Q: The target is an SRPBCC family protein from Bacteroidota: MNHAVIHITWIMLILAGCEHPSADQKKITTGTMTYPVKNISVSINRPADEVYQFASRAENFPKWVAFVRSISKQGDLWIGKTDQGDIQIKWPAPNAFGILDHEVTLANGQTVNNPMRVIANNKGCEFVFTLFWMPGRTQAEFEEDAKLVAADLQTLKETMERSE

The starting design is a 79-residue minibinder: MLTEEEKKKIETSNAPSAYLYAATYIKIAHNRGEDELIPKLVEEIREAARKKFEKEGDPEGFKKFEKELKERVEDILKL

Predicted starting complex, target first:
């Protein structure tokens, strides 16, 4: 997911020059206990348990997440190879709730929590990713992260629906 | 084949995002079992990237994009 986009070299260089919050950053830190958020989703014309079974297998991550080139298991963690260095993925335990919340540790050691899940909707499902606007990101960067997440979800949708 | 909107995303995004959109479009074709379309898809991606880097005056960026795109296609075809 594009949660790792915040650590792409170009983005990090832009953020490193900011000693004062931008007007956008001041807005997100004033008067609330929450960061702004986008809940990004796609409707998939396949049963929820089928989509969950595919997405819950970490080895499938490179098939639909553009940022991850390949993945392998190392002990209890998954190692994803990316153009920005190796990432560690702590994958959630199997569950009956469709929960795919996972934790990514980036090459710089920073940890990001990604809420993600499958929700039954009639005979099909909704696949949902929750993207937070973290401090240090401009509005343009946050909007671009959201577009890249949407593209990954579209890939998952196309993958699951290909047999129709 | 890329839609006009998909070409525009490559042409107008920063280099890291353009590369990720390119990977997305190739993965979709591969996951559909349409590998025979990937050479033409890559050609369209390269043309959109060429326009992007030409407008930015960055021929070295284009060379890097082409090299990384070729490597990524090889990785995707193994999935």
């Amino acid at each position: 997911m594009n949660h790792a986009v915040i650590h792409i070299t170009w983005i990090m260089l832009i953020l490193a020059g900011c000693e004062h919050p931008s007007a956008d950053q001041k807005k997100i830190t004033t008067g609330t206990m929450t960061y702004p958020v986008k809940n990004i989703s796609v409707s998939i014309n396949r049963p929820a348990d089928e989509v969950y079974q595919f997405a819950s297998r970490a080895e499938n991550f490179p098939k639909w997440v553009a940022f991850v080139r390949s993945i392998s298991k190392q002990g209890d963690l998954w190692i994803g190879k990316t153009d920005q260095g190796d990432i560690q993925i702590k994958w959630p335990a199997p569950n009956a709730f469709g929960i795919l919340d996972h934790e990514v540790t980036l090459a710089n050691g920073q940890t990001v929590n990604n809420p993600m899940r499958v929700i039954a909707n009639n005979k099909g499902c909704e696949f949902v990713f929750t993207l937070f606007w973290m401090p240090g990101r401009t509005q343009a960067e946050f909007e671009e992260d959201a577009k890249l997440v949407a593209a990954d979800l579209q890939t998952l949708k196309e993958t699951m629906e290909r047999s129709e | 084949m890329l839609t006009e909107e998909e070409k525009k995303k490559i042409e107008t995004s920063n280099a890291p995002s353009a590369y990720l959109y390119a990977a997305t479009y190739i993965k979709i074709a591969h996951n559909r079992g349409e590998d025979e379309l990937i050479p033409k898809l890559v050609e369209e991606i390269r043309e959109a990237a060429r326009k992007k880097f030409e407008k930015e005056g960055d021929p070295e960026g284009f060379k890097k994009f082409e090299k990384e795109l070729k490597e990524r296609v090889e990785d995707i075809l193994k999935l």

How does it sit?

A: Its second helix lies against the target's helical stretch from E144 to T159 and the region around K63 and A66. Its fourth helix meets the target's A66 and R69. All structures and binding outcomes here come from computation, not experiment.

Q: The first candidate is Y21→V. The binder's Y21 hydrogen-bonds to the target's E144 and packs against L148 and A151. How does it compare with the baseline, our best design so far?

A: Its predicted affinity falls far short, and no reliable pose emerges. Valine probably lacks the reach, and it has no hydroxyl.

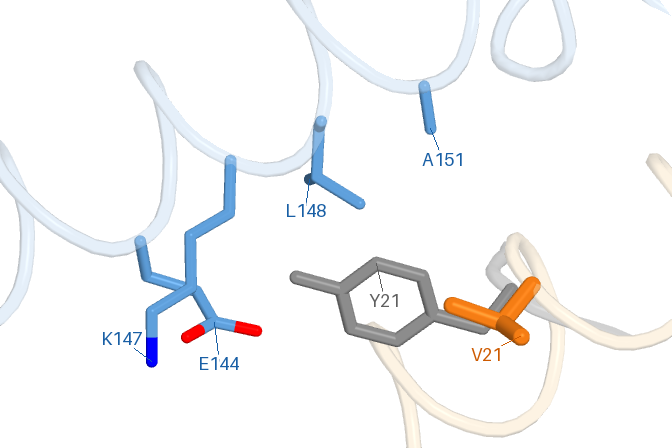
Y21→V beside E144, L148 and A151, with the old side chain gray, the new orange and target residues blue. Here and below, any dashes link polar atoms that lie close in one sampled model; the text goes by what most predictions agree on, which may be fewer bonds.

Q: I28 rests on the target's T155 and E158. Which way does I28→P shift affinity?

A: Sharply downward in the prediction, with no convincing placement. Proline likely disrupts the binding helix.

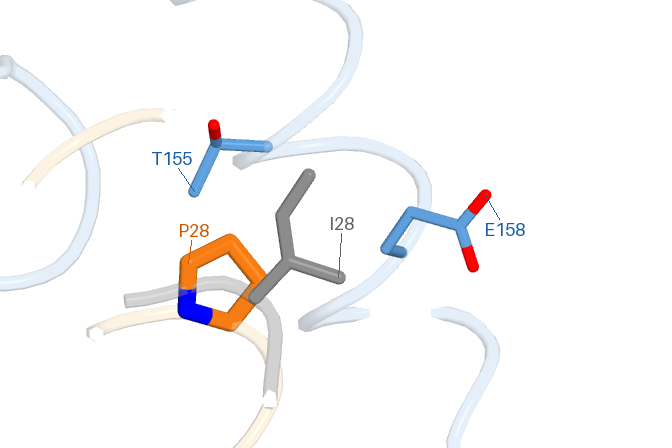
I28→P, laid onto the earlier pose, near the target's T155 and E158.

Q: L20 packs against the target's A66 and L148. Does L20→I reduce the hold?

A: Yes, the modelled hold is much reduced. Isoleucine touches the same residues, so the contacts don't explain it. Its branching near the backbone may suit this helical site poorly.

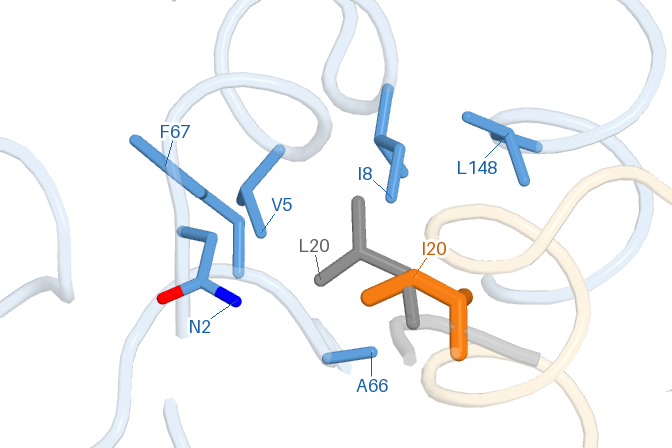
L20→I with the target's A66, F67 and L148.

Q: K27 hydrogen-bonds to the target's backbone at P62 and V65. Does K27→I damage binding?

A: It doesn't; predicted binding improves, and this becomes the baseline. Isoleucine only grazes the target, while the binder's Y19 gains a hydrogen bond to the target's D83 and some packing elsewhere is lost. Removing a positive charge near the target's K63 may help.

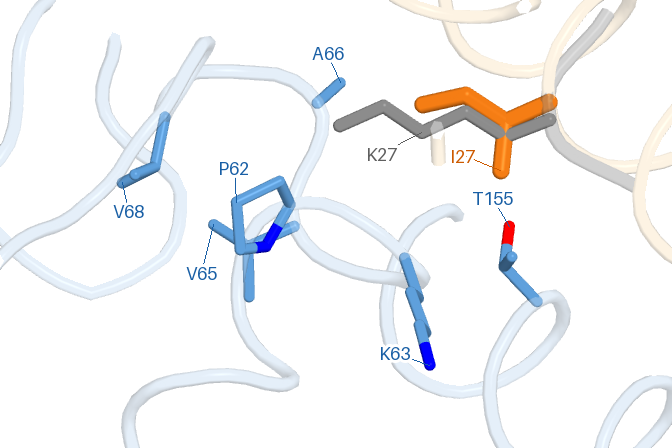
K27→I near the target's P62, K63, V65 and A66.

Q: N31 hydrogen-bonds to the target's K63 backbone, T159 and R162. Is N31→E favourable?

A: It is predicted to be strongly unfavourable, leaving no dependable pose. Glutamate is longer and cannot donate hydrogen bonds from its side chain, which probably breaks that network.

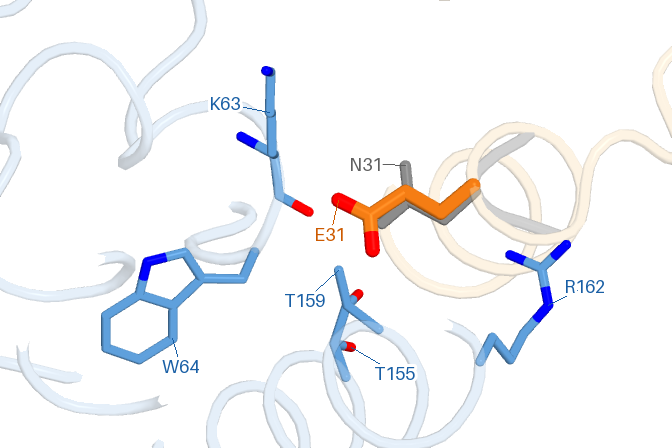
N31→E, laid onto the earlier pose, among the target's K63, T159 and R162.

Q: Is L20→W, replacing the leucine against the target's A66 and L148, a gain, a loss or neutral?

A: A large computed loss, although tryptophan adds packing on the target's F67 and D152 and a hydrogen bond to D152. The ring may be too bulky to sit comfortably.

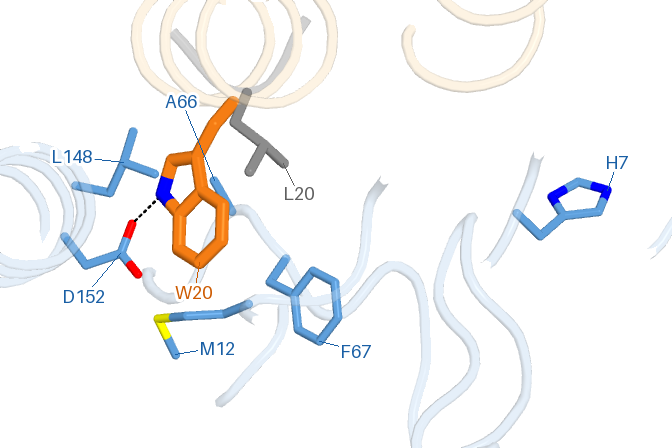
L20→W with the target's A66, F67, L148 and D152.

Q: I27 brushes the target's P62, K63, A66 and T155. How does I27→Q compare with the baseline?

A: It matches closely in predicted affinity, so isoleucine stays. Glutamine packs on the target's K63. Both residues are uncharged, consistent with the idea that losing lysine's charge is what helps.

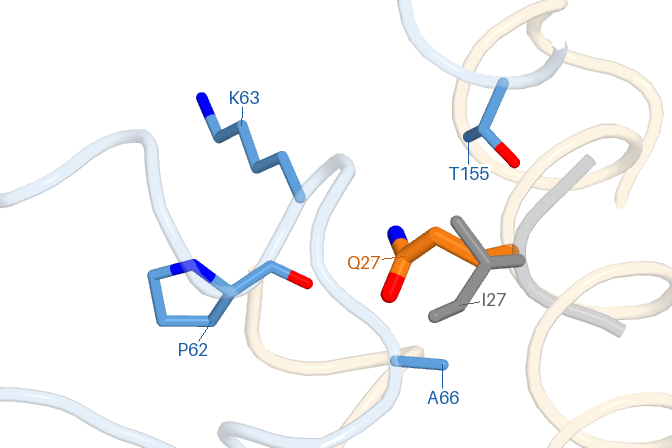
I27→Q near the target's P62, K63, A66 and T155.

Q: Y21 contacts the target's E144 and L148, and I28 its T155 and E158. Where do Y21→I and I28→Y together send affinity?

A: Steeply downward, as modelled. The pose shifts, with I21 on the target's K147 and L148 and Y28 on its E158. The E144 hydrogen bond from position 21 disappears, as does the binder's R32 salt bridge to E158. Neither mutation can be blamed alone.

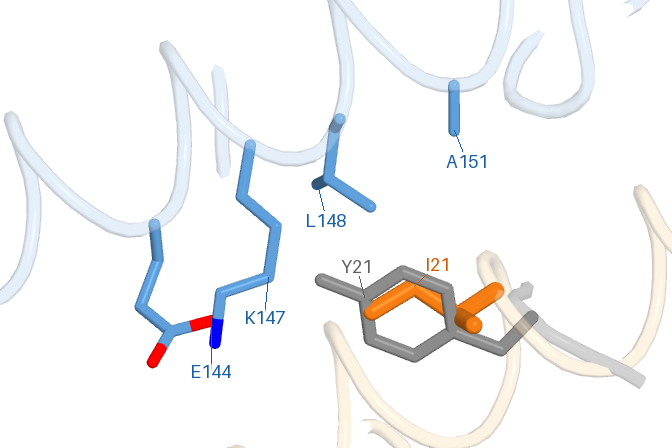
Y21→I, from the double mutant, beside the target's E144, K147 and L148.

Q: R72 hydrogen-bonds to the target's A66 backbone and packs on R69, despite their like charges. Does R72→H loosen the hold?

A: Yes, the expected hold weakens. Histidine keeps the packing but loses the backbone bond, probably because it is too short.

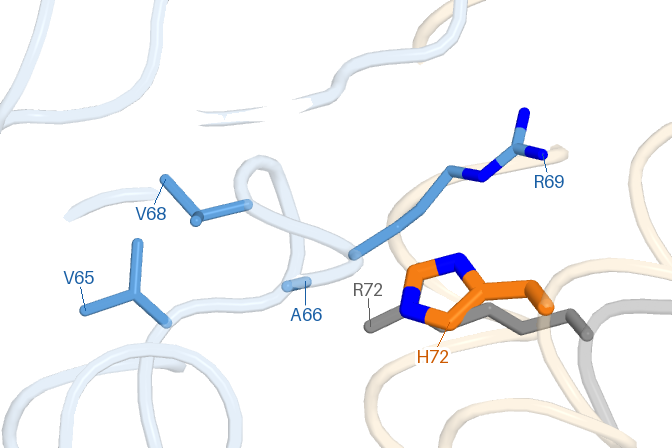
R72→H near the target's A66 and R69.

Q: Does Y21→N, replacing the tyrosine that meets the target's E144 and L148, damage binding?

A: It does; predicted binding suffers badly. Asparagine hardly reaches either residue, suggesting that polarity is little use without the ring's length.

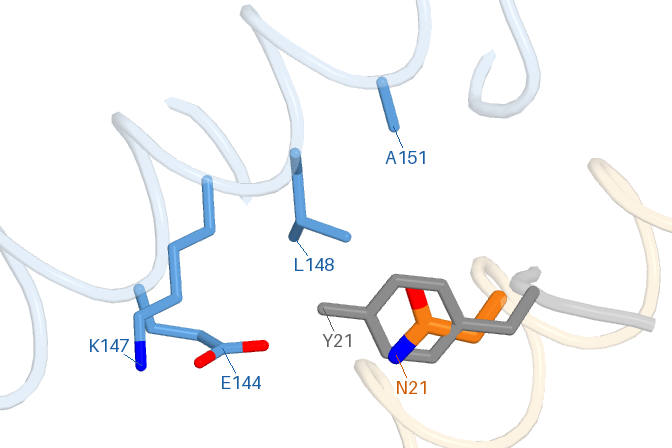
Y21→N beside the target's E144 and L148.

Q: N14 grazes the target's H7, while Y19 packs on and hydrogen-bonds to its D83. Are N14→S and Y19→R favourable together?

A: Favourable, by prediction, and both enter the baseline. S14 makes no steady contact, while R19 forms a salt bridge with D83. That charge pairing is a plausible cause, though neither mutation is isolated.

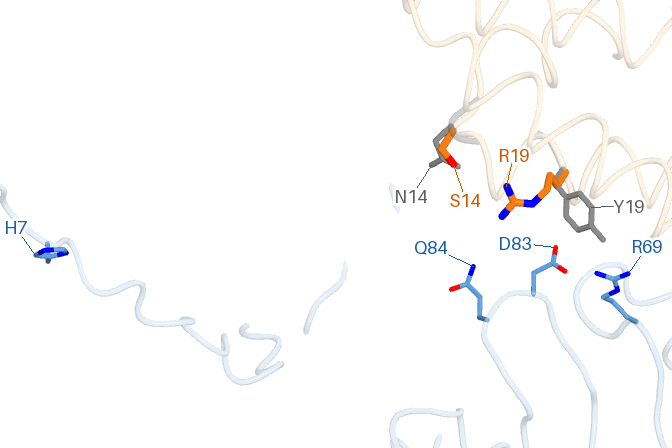
Y19→R and N14→S with the target's H7 and D83.

Q: Is R72→Y, replacing the arginine at the target's A66 and R69, a gain, a loss or neutral?

A: A heavy predicted loss, without a trustworthy pose. A rigid ring probably cannot follow arginine's path to the backbone.

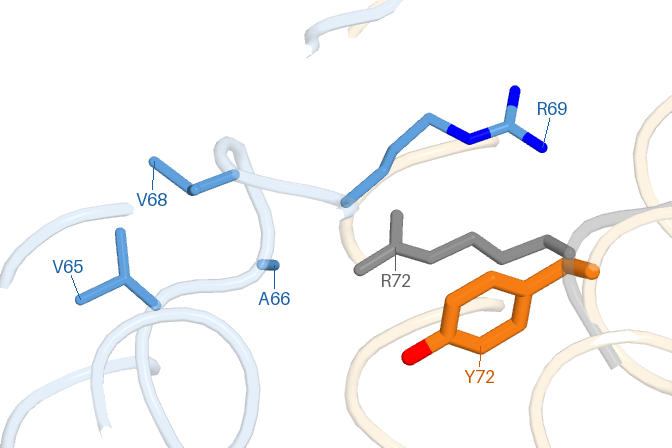
R72→Y, laid onto the earlier pose, near the target's A66 and R69.

Q: L20 now packs on the target's A66, F67 and L148. How does L20→G compare with the baseline?

A: It falls short in computed affinity. Glycine scarcely touches A66 and L148, and the binder's Y21 loses its bond to the target's E144. The hydrophobic patch is likely left underfilled.

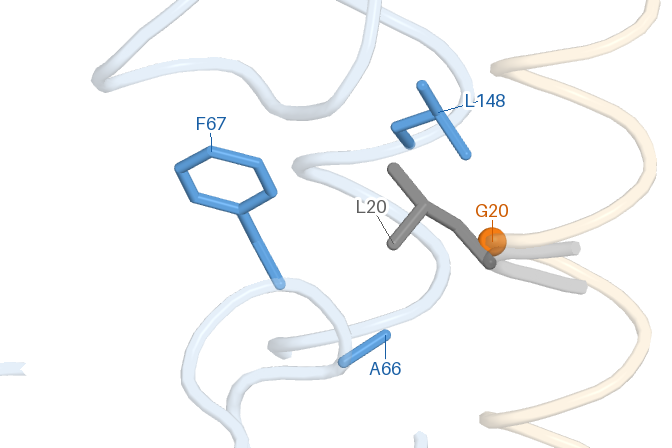
L20→G with the target's A66, F67 and L148.

Q: A23 lightly touches the target's A66, and T24 its A66, A151, D152 and T155. Which way do A23→E and T24→Y move affinity?

A: Far downward in the model, with no credible pose. Larger side chains may crowd this close approach, but their effects cannot be separated.

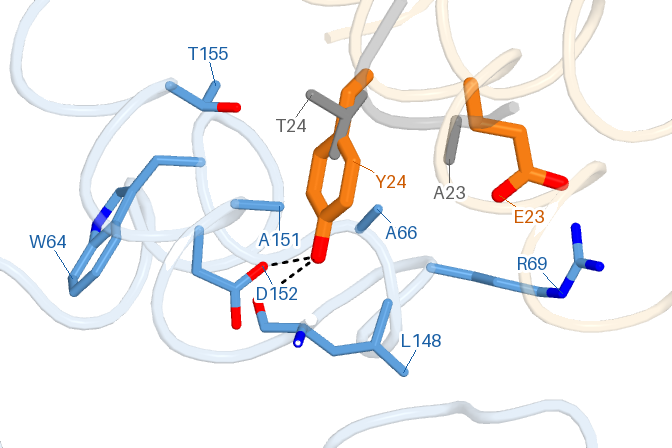
T24→Y and A23→E near the target's A66, A151, D152 and T155.

Q: Does R72→N, at the same contact with the target's A66 backbone and R69, reduce the hold?

A: Yes, the predicted hold drops greatly. Asparagine still packs on R69 but misses the backbone bond, which again suggests reach matters. A new salt bridge from the binder's E71 to R69 does not rescue it.

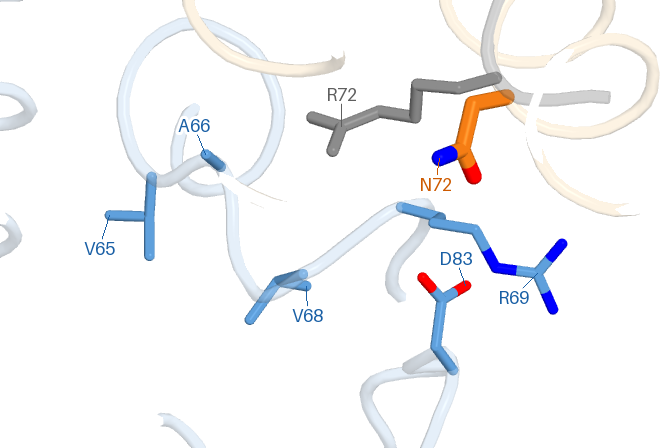
R72→N near the target's A66 and R69.

Q: I28 packs on the target's T155 and E158. Does I28→R damage binding?

A: It doesn't; modelled binding improves, and the mutation is kept. Arginine packs on the target's Q154 and T155 and hydrogen-bonds to T155 and the A151 backbone. Its long chain and polar tip seem to suit this partly polar surface.

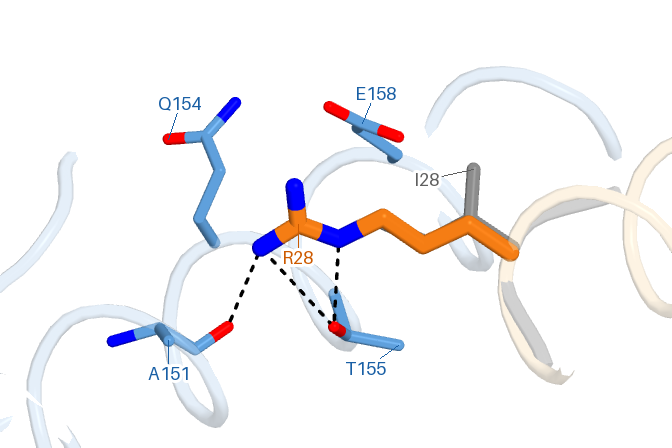
I28→R with the target's A151, Q154, T155 and E158.

Q: Which design is best overall?

A: The one carrying N14→S, Y19→R, K27→I and I28→R, predicted with a confident interface to bind far better than the start: MLTEEEKKKIETSSAPSARLYAATYIIRAHNRGEDELIPKLVEEIREAARKKFEKEGDPEGFKKFEKELKERVEDILKL

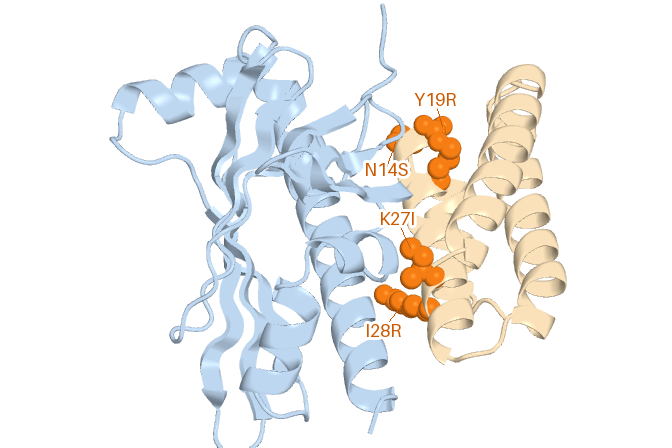
The final complex, with the target pale blue, the binder pale orange and the changed side chains as orange spheres.

Q: What does this target want from a binder?

A: The predictions favour leucine at binder position 20, against the target's A66, F67 and L148, and tyrosine at 21, reaching its E144. They favour asparagine at 31 for the target's K63 backbone and T159, and arginines at 28 for its A151 and T155 and at 72 for its A66 backbone. Position 27 does better uncharged, and arginine at 19 pairs with the target's D83, though it appears only alongside S14.

They disfavour reshaping position 20, shortening 21, replacing R72 with histidine, tyrosine or asparagine, putting proline at 28 or glutamate at 31, and enlarging 23 and 24 together.